Mutating an antibody Fv against a Sphingomonadales DUF6894 protein

The target, a DUF6894 domain-containing protein from Sphingomonadales (possibly one domain of it): MADTYPPRSYYFHVRNGQGLIRDEEGQMVSPDKSIRQIAIEGARSVMAADVLEGFLDLSGQIEVDDDRHATILTVRFDEAIVMK

The starting Fv: VH: QVQLVESGGGVVKPGGSLRVSCVVSGFPTFFNALHWVRQAPGKGLEWVSSISALGEPTNYAESVKGRFTISRDNAKNSLYLQMNSLRAEDTAVYYCARNNGANSPDLLMRPWGQGTLVTVSS VL: QAVVTQPPSVSGAPGQRVIISCTGSGSNIGAGSPVHWYQQLPGTAPKLLIYGNSWRASGVPDRFSGSKSGTSASLAITGLQAEDEADYYCQSGDSSNNAVFGGGTKLTVL

Backbone model:
């Protein structure tokens, strides 16, 4: 452990054209981990599943709330990938 | 409101097959790996298998490798364990449990379901 | 022969302190894998008690504490109460990121 701060709960909600899928349990995240990177990987996971179903909706996003339920970070799906 | 509900347990003869299922709710399933953990009557917890958030990679305990197959269907919020070539020592309560993250680096399991009993008996 | 071992049982009187050990090796606990602790009350599913060696899960009283040193971990319970009678499991990971549970410890409150 390189950091003396405790892990905290963060809640990774998925918003898309159908609404909001809430993360009611959250994830315990150590201070040495990137919340933004976790959200990026989550966005990529959602998009990968959508592509397997034959579509891709870039208007979605991950909304990250802290343990006080305040939104501290939003990662749009189009921010999580590179279009080429 | 997070819930994990196992089903599909029952009595099966040695050499038989059975599929147990776990329906999950209260979190986006693409964000978490899932585990199967079993407990034989009067015995301790034994990890059986895990599957990453997108269905790969999968991992298995040596005692079940080649006989059991873990899978998931994220559209149905469901986790499965196909158990083939069952043996008496596979008799146990089978729990599903949610991993803290998308793959298993910290292996923190919360919450757990209430389990489904599989009995392998002649 | 569990790869991670715990005493099969411990006991204490109400109000006393008990310690449950969790002994692993360099390939699991000693390789830096975090240790988690679960409580299993009779007839119920396991419930997270301590995570990341020493952090209490939500709702867990201060009298439960965890620690890790080298290849071993410990769960300490102070102010022992009758409702603490349960089975306790430590859990770590191995070098392949597979979960490894200790053999379990039955705590009896006298």
């Amino acid at each position: 452990m390189a950091d003396t701060y405790p892990p905290r709960s963060y809640y990774f909600h998925v918003r898309n054209g159908q609404g909001l899928i809430r993360d009611e349990e959250g994830q315990m995240v150590s201070p040495d981990k990137s919340i933004r990177q976790i959200a990026i990987e989550g966005a990529r996971s959602v998009m990968a599943a959508d592509v397997l179903e034959g579509f891709l909706d870039l208007s979605g996003q991950i909304e990250v709330d802290d343990d006080r339920h305040a939104t501290i970070l939003t990662v749009r799906f189009d921010e999580a990938i590179v279009m080429k | 409101q997070v819930q994990l509900v196992e089903s599909g347990g029952g009595v099966v003869k040695p050499g038989g097959s059975l599929r147990v299922s776990c329906v999950v709710s209260g979190f986006p399933t693409f964000f978490n790996a899932l585990h199967w953990v079993r407990q034989a009557p009067g015995k301790g917890l034994e990890w059986v298998s895990s599957i990453s958030a997108l269905g790969e990679p999968t991992n298995y305990a040596e005692s079940v490798k080649g006989r059991f197959t873990i899978s998931r269907d994220n559209a149905k919020n469901s986790l499965y364990l196909q158990m083939n070539s069952l043996r008496a020592e596979d008799t146990a309560v089978y729990y599903c449990a949610r991993n803290n993250g998308a793959n298993s680096p910290d292996l923190l399991m919360r919450p757990w379901g209430q389990g489904t009993l599989v009995t392998v008996s002649s | 022969q569990a790869v991670v071992t715990q005493p099969p049982s411990v006991s204490g009187a109400p109000g006393q302190r008990v310690i449950i050990s969790c002994t692993g090796s360099g390939s699991n606990i000693g390789a830096g894998s975090p240790v988690h602790w679960y409580q299993q009350l009779p007839g119920t599913a396991p419930k997270l008690l301590i995570y990341g060696n020493s952090w209490r899960a939500s709702g867990v009283p201060d009298r439960f504490s965890g620690s890790k040193s080298g290849t071993s971990a410990s769960l300490a319970i102070t102010g022992l109460q009758a409702e603490d009678e349960a089975d306790y499991y430590c859990q770590s990971g191995d070098s392949s990121n597979n979960a490894v549970f200790g053999g379990g410890t039955k705590l009896t409150v006298l």

The site spans a target loop from Ile21 to Gly26, with acidic Asp23, Glu24 and Glu25, and the adjoining strand residues Gln27 and Met28. Nearby, strand residues Phe12, Val14 and Ile62 form a largely nonpolar patch with a helical face running from Ile38 to Ala49. The target's N-terminal loop adds Thr4 to Pro7. VH supplies most of the starting interface, through CDR-H1 and CDR-H3, while VL meets target Pro6, Pro7 and Met28.

Residues are numbered sequentially along each chain, without an antibody numbering scheme. Every structure and outcome here is a computer prediction, and none is a measurement. Each design is made from, and compared with, the best so far, called the working design.

1. What does VH R98L do? Prediction: binding is reduced. In CDR-H3, Arg98 forms a salt bridge with target Asp23, lies against Glu25 and hydrogen-bonds to the backbone of target Gly26. With leucine, the model cannot place the Fv reliably. A shorter, nonpolar side chain offers neither charge nor a hydrogen-bond donor, which probably suits this acidic loop poorly. The starting Fv remains the working design.

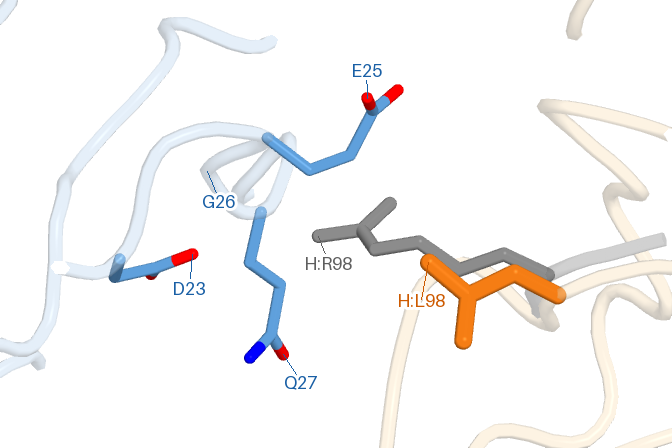
VH R98L beside target Asp23, Glu25, Gly26 and Gln27, with the old side chain gray, the new one orange and target residues blue. Throughout, dashed lines are the polar contacts of just the one model drawn; a bond that most other predictions lack is treated as absent in the text.

2. How does VL A57L fare? Prediction: binding is improved. Neither alanine nor leucine at this CDR-L2 position keeps a contact with the target, so the contacts do not explain the gain. An indirect effect on the surrounding antibody structure is possible. A57L joins the working design.

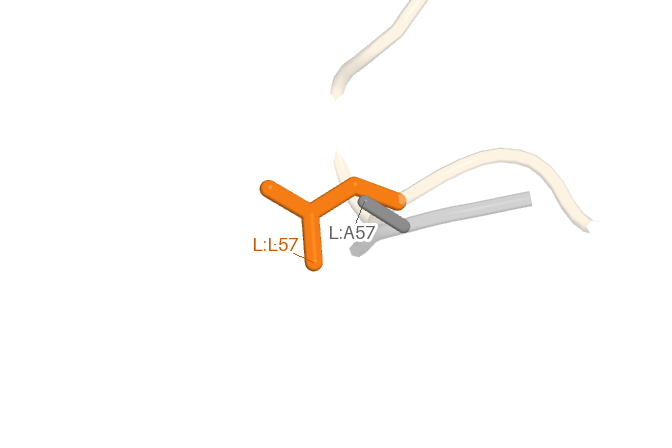
VL A57L, with no target residue near enough to be drawn.

3. What follows from pairing VH G26N with VL A31G? Prediction: binding is greatly reduced. VH Gly26, in CDR-H1, makes a backbone-to-backbone hydrogen bond with target Glu24. Here the asparagine only grazes target Arg22 and Glu24, and VH Phe31 also loses target Ile38. VL position 31, in CDR-L1, is off the interface before and after. The missing hydrogen bond is a plausible cause, although this design cannot separate the mutations. Neither is kept.

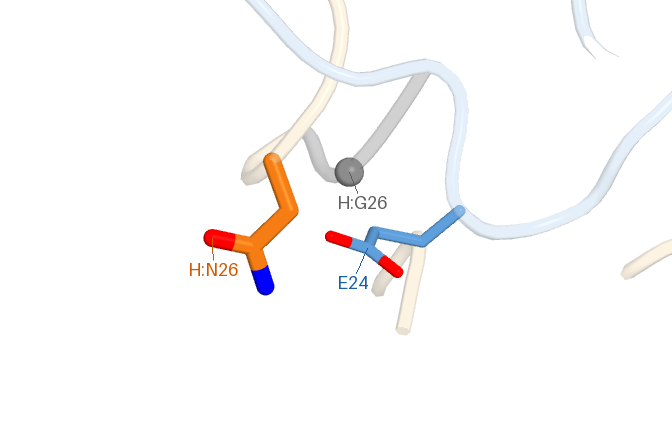
VH G26N next to target Glu24.

4. What happens with VH N100Q and VH R110Y together? Prediction: the Fv is far less likely to bind. In CDR-H3, Asn100 rests against target Gln27 and Met28 and hydrogen-bonds to the Met28 backbone. Arg110 touches Met28 and makes a salt bridge with Glu25. The mutant has no dependable modelled position on the target. Glutamine's extra length may misplace the amide, and tyrosine cannot form a salt bridge, so either could be responsible. The working design stands.

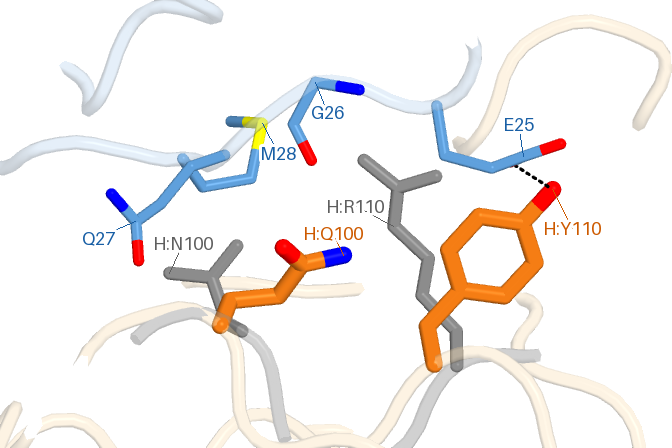
VH R110Y and N100Q with target Glu25, Gly26, Gln27 and Met28.

5. What about VH G26N alone? Prediction: it strongly impairs binding. The model no longer settles on a complex, so the backbone bond to target Glu24 cannot be traced. In this background, G26N is enough for a large loss without VL A31G. Adding a side chain may shift how CDR-H1 meets the target, with the result depending on the residues around it. The working design retains glycine.

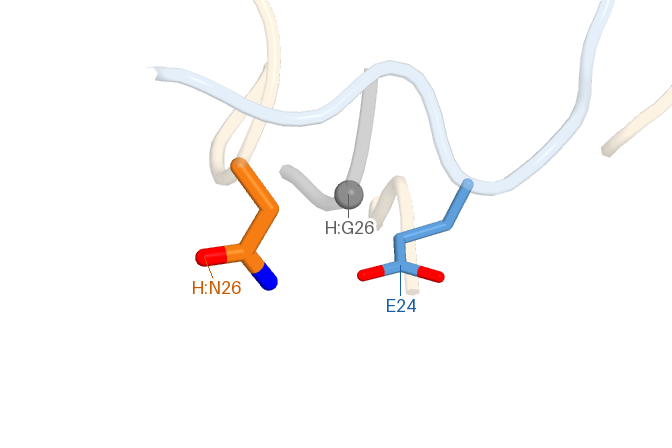
The single mutation VH G26N, shown with target Glu24.

6. What is the effect of VH F31Y? Prediction: binding is sharply reduced. Phe31, in CDR-H1, sits among target Phe12, Ile38, Gly42 and Ile62. Tyrosine holds much the same place, exchanging Ile38 for Val14, and that small shift hardly explains so large a loss. A likelier inference is that its hydroxyl is costly to bury among nonpolar residues with no good hydrogen-bond partner. Phenylalanine stays.

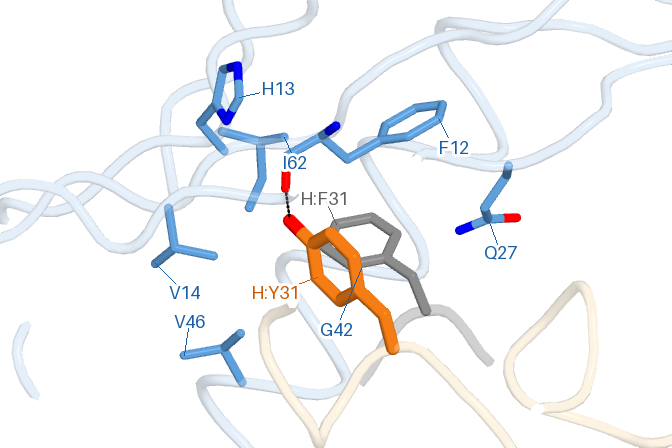
VH F31Y among target residues including Phe12, Val14, Gly42, Val46 and Ile62.

7. How does the model respond to VH P28R? Prediction: binding becomes much less likely. Pro28 nestles against target Val14, Ile21 and Asp23, whereas the arginine mutant yields no trustworthy complex. Although Asp23 offers an opposite charge, the rest of this spot is hydrophobic. A compact ring that also restrains the CDR-H1 backbone probably fits better than a long, charged chain. The mutation is dropped.

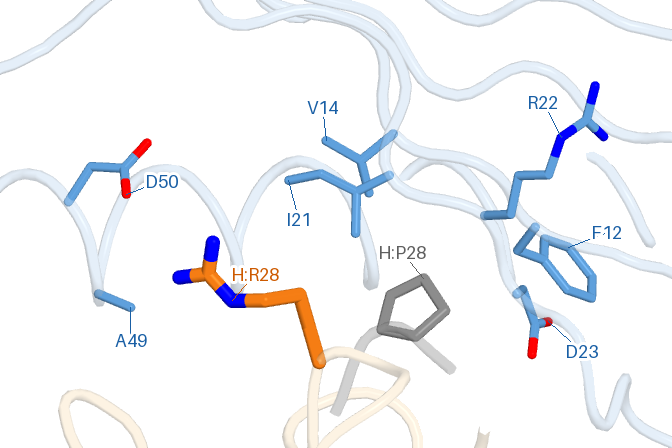
VH P28R near target residues including Val14, Ile21, Arg22 and Asp23.

8. What comes of combining VH N100D, VH P111D and VL W55L? Prediction: binding is severely impaired. Beforehand, VH Asn100 bonds to the target Met28 backbone, VH Pro111 leans on Glu25, and VL Trp55 of CDR-L2 covers Pro6 and Pro7. Afterwards, the binding arrangement is too uncertain to read. The aspartates bring negative charge toward an acidic loop, and leucine lacks a flat ring to lay against the prolines. Any of these may contribute, and none is carried forward.

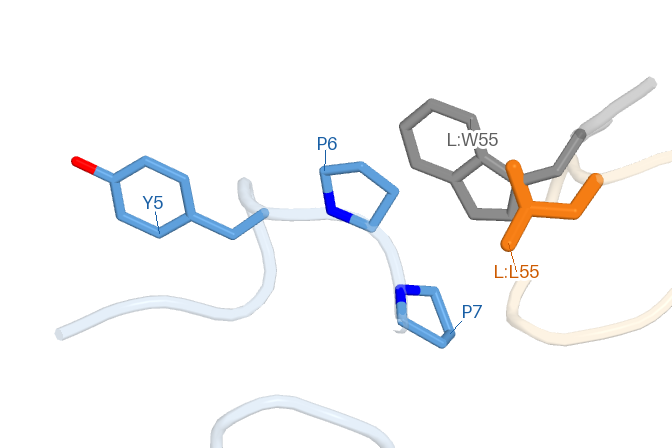
VL W55L with target Tyr5, Pro6 and Pro7.

9. Where do VH P105S and VH L108F lead? Prediction: the Fv is more likely to bind. Both lie in CDR-H3. Position 105 has no lasting target contact as proline or serine, while position 108 touches target Met28 as either leucine or phenylalanine. An aromatic ring may cover the methionine better, and serine may relax the loop, but the gain can be credited only to the pair. Both enter the working design.

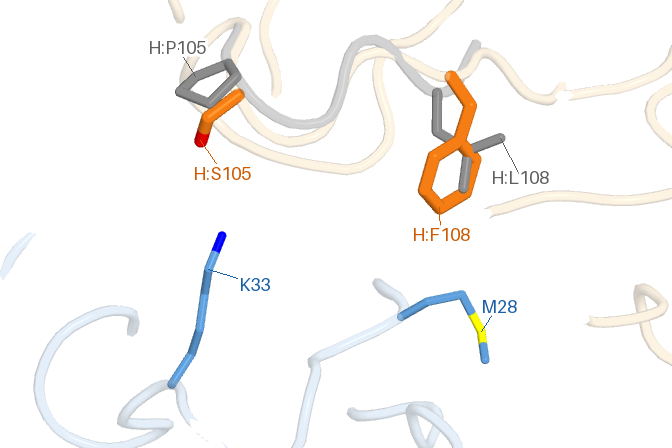
VH L108F and P105S with target Met28 and Lys33.

10. What results from VH G26N, VH P57T and VL W55Y? Prediction: binding falls steeply. Asn26 again only brushes target Arg22 and Glu24, without the backbone bond. VH Val2 loses Glu24 and VH Pro28 loses Arg22, while VH Ala75 picks up target Glu53. VH position 57, in CDR-H2, stays off the interface, and VL Tyr55 preserves the contacts with target Pro6 and Pro7. The pattern suggests a disturbance around CDR-H1, without clearing the other mutations. The working design is unchanged.

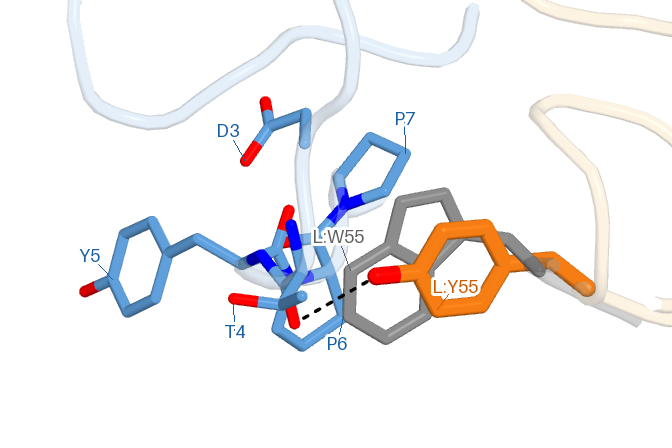
VL W55Y alongside the target segment from Asp3 to Pro7.

11. How do VH R98A, S105Y and D106Q fare as a set? Prediction: binding is greatly reduced. In the working design, Arg98 lies against target Glu25 and bonds to the target Gly26 backbone, though its salt bridge to Asp23 is no longer seen. Ser105 and Asp106 make no regular target contact. The mutant cannot be positioned with confidence. Losing arginine is the leading suspect, since R98L also lowered predicted binding, but the other mutations could reshape CDR-H3. All are discarded.

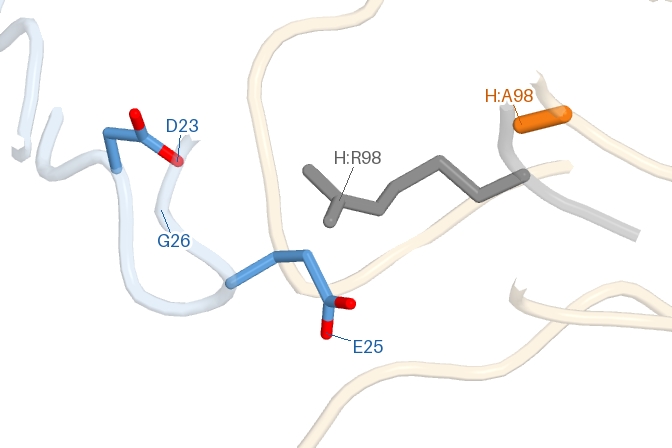
VH R98A with target Asp23, Glu25 and Gly26.

12. What do VH F30L, VH L54P and VL Y51L do together? Prediction: they markedly impair binding. VH Phe30 lies along target Ser45, Val46 and Ala49; leucine keeps the latter two and makes a backbone hydrogen bond to Ser45. In CDR-H2, proline scarcely reaches Ser45, which Leu54 contacted. In the VL framework, leucine retains Tyr51's contact with target Pro7 but loses Met28. VH Phe27 also parts from target Asp23. Smaller side chains probably cover the surface less well, though the loss cannot be apportioned. The working design stays as it is.

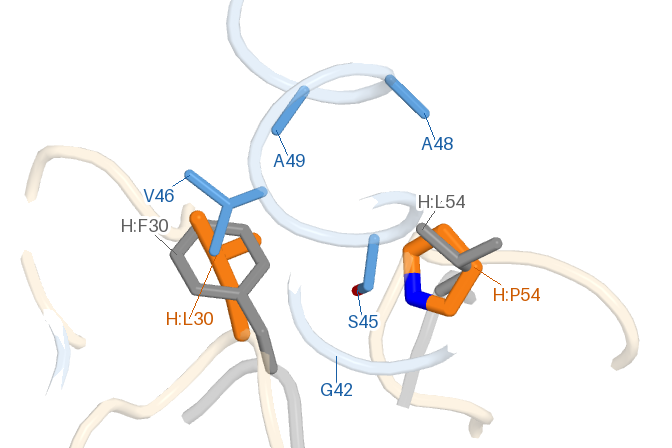
VH F30L and L54P against target Gly42, Ser45, Val46, Ala48 and Ala49.

13. What is expected of VH P28D, VH R110G and VL Y51T? Prediction: the Fv is much less likely to bind. Where VH Pro28 met target Val14, Ile21, Arg22 and Asp23, aspartate only skims Val14. VH Gly110 gives up the salt bridge to target Glu25, and VL Thr51 loses Pro7 and hardly reaches Met28. VH Val2 and Phe27 also come away from target Glu24 and Asp23, respectively. Each mutation strips contacts, so each may share the blame. None is retained.

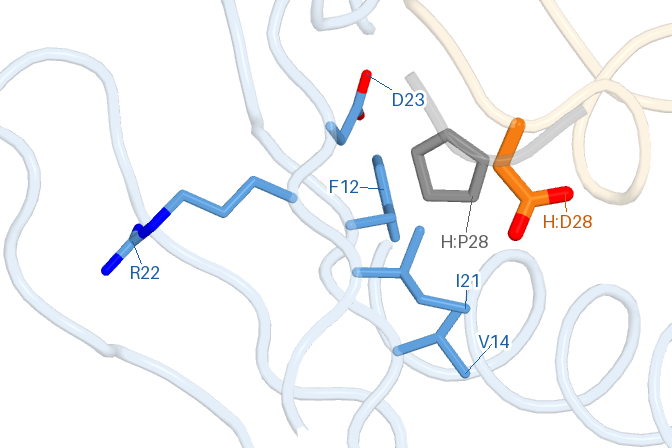
VH P28D with target Phe12, Val14, Ile21, Arg22 and Asp23.

14. What happens when VH P111K accompanies VL W55E? Prediction: binding is strongly reduced. Lysine might seem a natural partner for target Glu25, yet it loses the contact that proline made. VL Glu55 keeps target Pro6 but not Pro7. Elsewhere, VH Gln1, Val2 and Gly26 all lose target Glu24, while VH Phe27 gains Arg22, Phe30 a backbone bond to Ser45, and Ala75 a contact with Glu53. The Fv seems to shift on the site, showing that a nearby opposite charge does not guarantee a salt bridge. Both mutations are set aside.

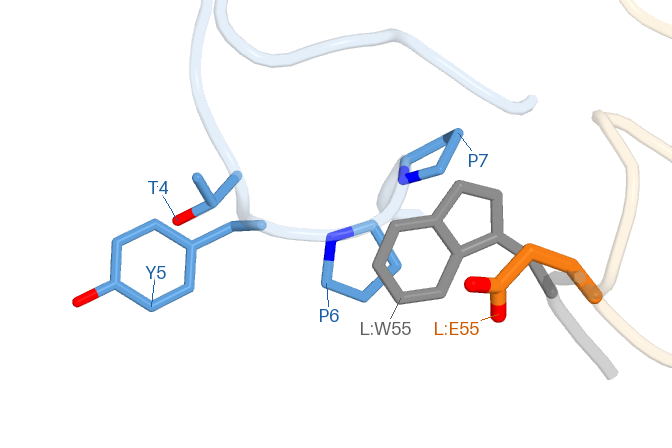
VL W55E beside target Thr4, Tyr5, Pro6 and Pro7.

15. What is the outcome of VH G26N, T29I and R110K? Prediction: binding is improved. This time Asn26 keeps the backbone bond to target Glu24 and also rests against that residue. Lys110 preserves the salt bridge to Glu25, and position 29, in CDR-H1, stays off the interface. VH Phe27 gains target Glu25 and Phe30 a backbone bond to Ser45, while Pro28 loses Arg22, Phe30 loses Ala49 and Phe31 loses Ile38. Ile29 may help the loop accommodate asparagine, but its role cannot be separated from that of Lys110. The effect of G26N evidently depends on context. All three join the working design.

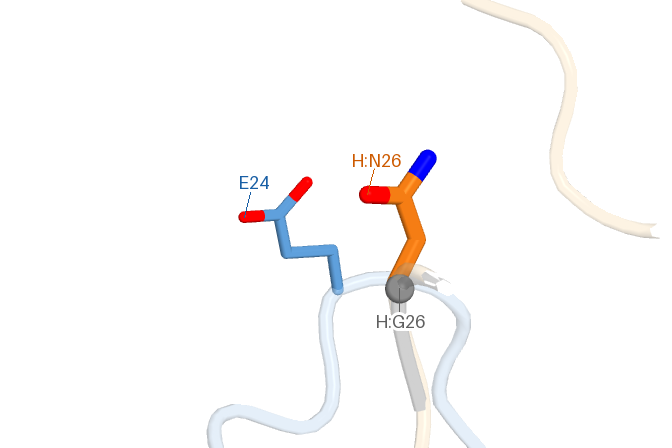
VH G26N together with target Glu24.

16. What does VL Y51R do? Prediction: binding is greatly reduced. Tyr51 spans target Pro7 and Met28, and with arginine the model finds no convincing complex. A broad aromatic ring probably suits these nonpolar partners better than a flexible, charged chain, consistent with the contacts lost by leucine and threonine. Tyrosine is kept.

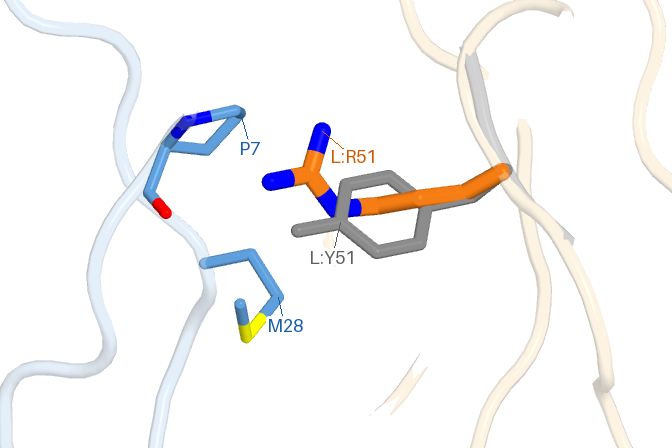
VL Y51R, laid onto the earlier design's pose, with target Pro7 and Met28.

Design 15 is the best overall. It carries VH G26N, T29I, P105S, L108F and R110K with VL A57L. Its interface is modelled with confidence, and its predicted binding is far better than that of the starting Fv.

The final Fv: VH: QVQLVESGGGVVKPGGSLRVSCVVSNFPIFFNALHWVRQAPGKGLEWVSSISALGEPTNYAESVKGRFTISRDNAKNSLYLQMNSLRAEDTAVYYCARNNGANSSDLFMKPWGQGTLVTVSS VL: QAVVTQPPSVSGAPGQRVIISCTGSGSNIGAGSPVHWYQQLPGTAPKLLIYGNSWRLSGVPDRFSGSKSGTSASLAITGLQAEDEADYYCQSGDSSNNAVFGGGTKLTVL

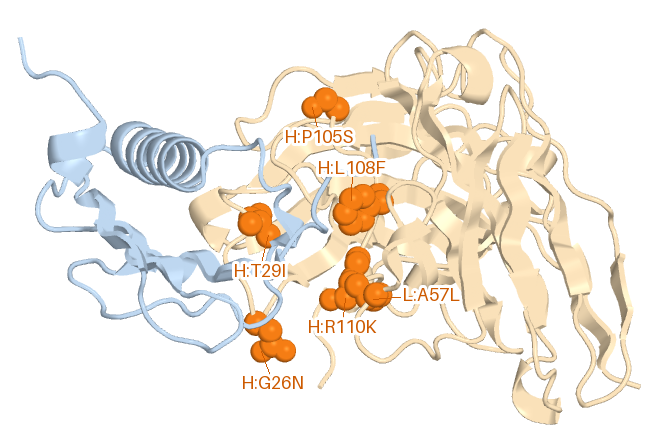
The whole final complex, with the target pale blue, the Fv pale orange and side chains that differ from the start as orange spheres.

Against this target, the predictions favor positive charge and backbone hydrogen bonds along the acidic loop. That means arginine at VH 98, reaching target Glu25 and Gly26, lysine or arginine at VH 110 for the Glu25 salt bridge, and asparagine at VH 100 for the Met28 backbone. VH Phe27 and Pro111 lie against the same loop. The backbone bond from VH 26 to target Glu24 appears worth preserving, and asparagine succeeds there only alongside T29I and R110K.

On the nonpolar surfaces, the predictions favor rings. VH Pro28 fits target Val14 and Ile21, VH Phe31 fits the patch around Phe12, Gly42 and Ile62, and VH Phe30 covers the helix with help from Leu54. VH Phe108 and VL Tyr51 meet target Met28, while VL Tyr51 and Trp55 cover the N-terminal prolines.

The clearest things to avoid, by the model, are a hydroxyl on VH Phe31, arginine at VH 28 or VL 51, and loss of VH Arg98. Smaller side chains at the ring positions and acids near the acidic loop also look unfavorable, though that evidence comes from combined mutations. Positions outside the interface deserve attention too, as the predicted gain from VL A57L shows.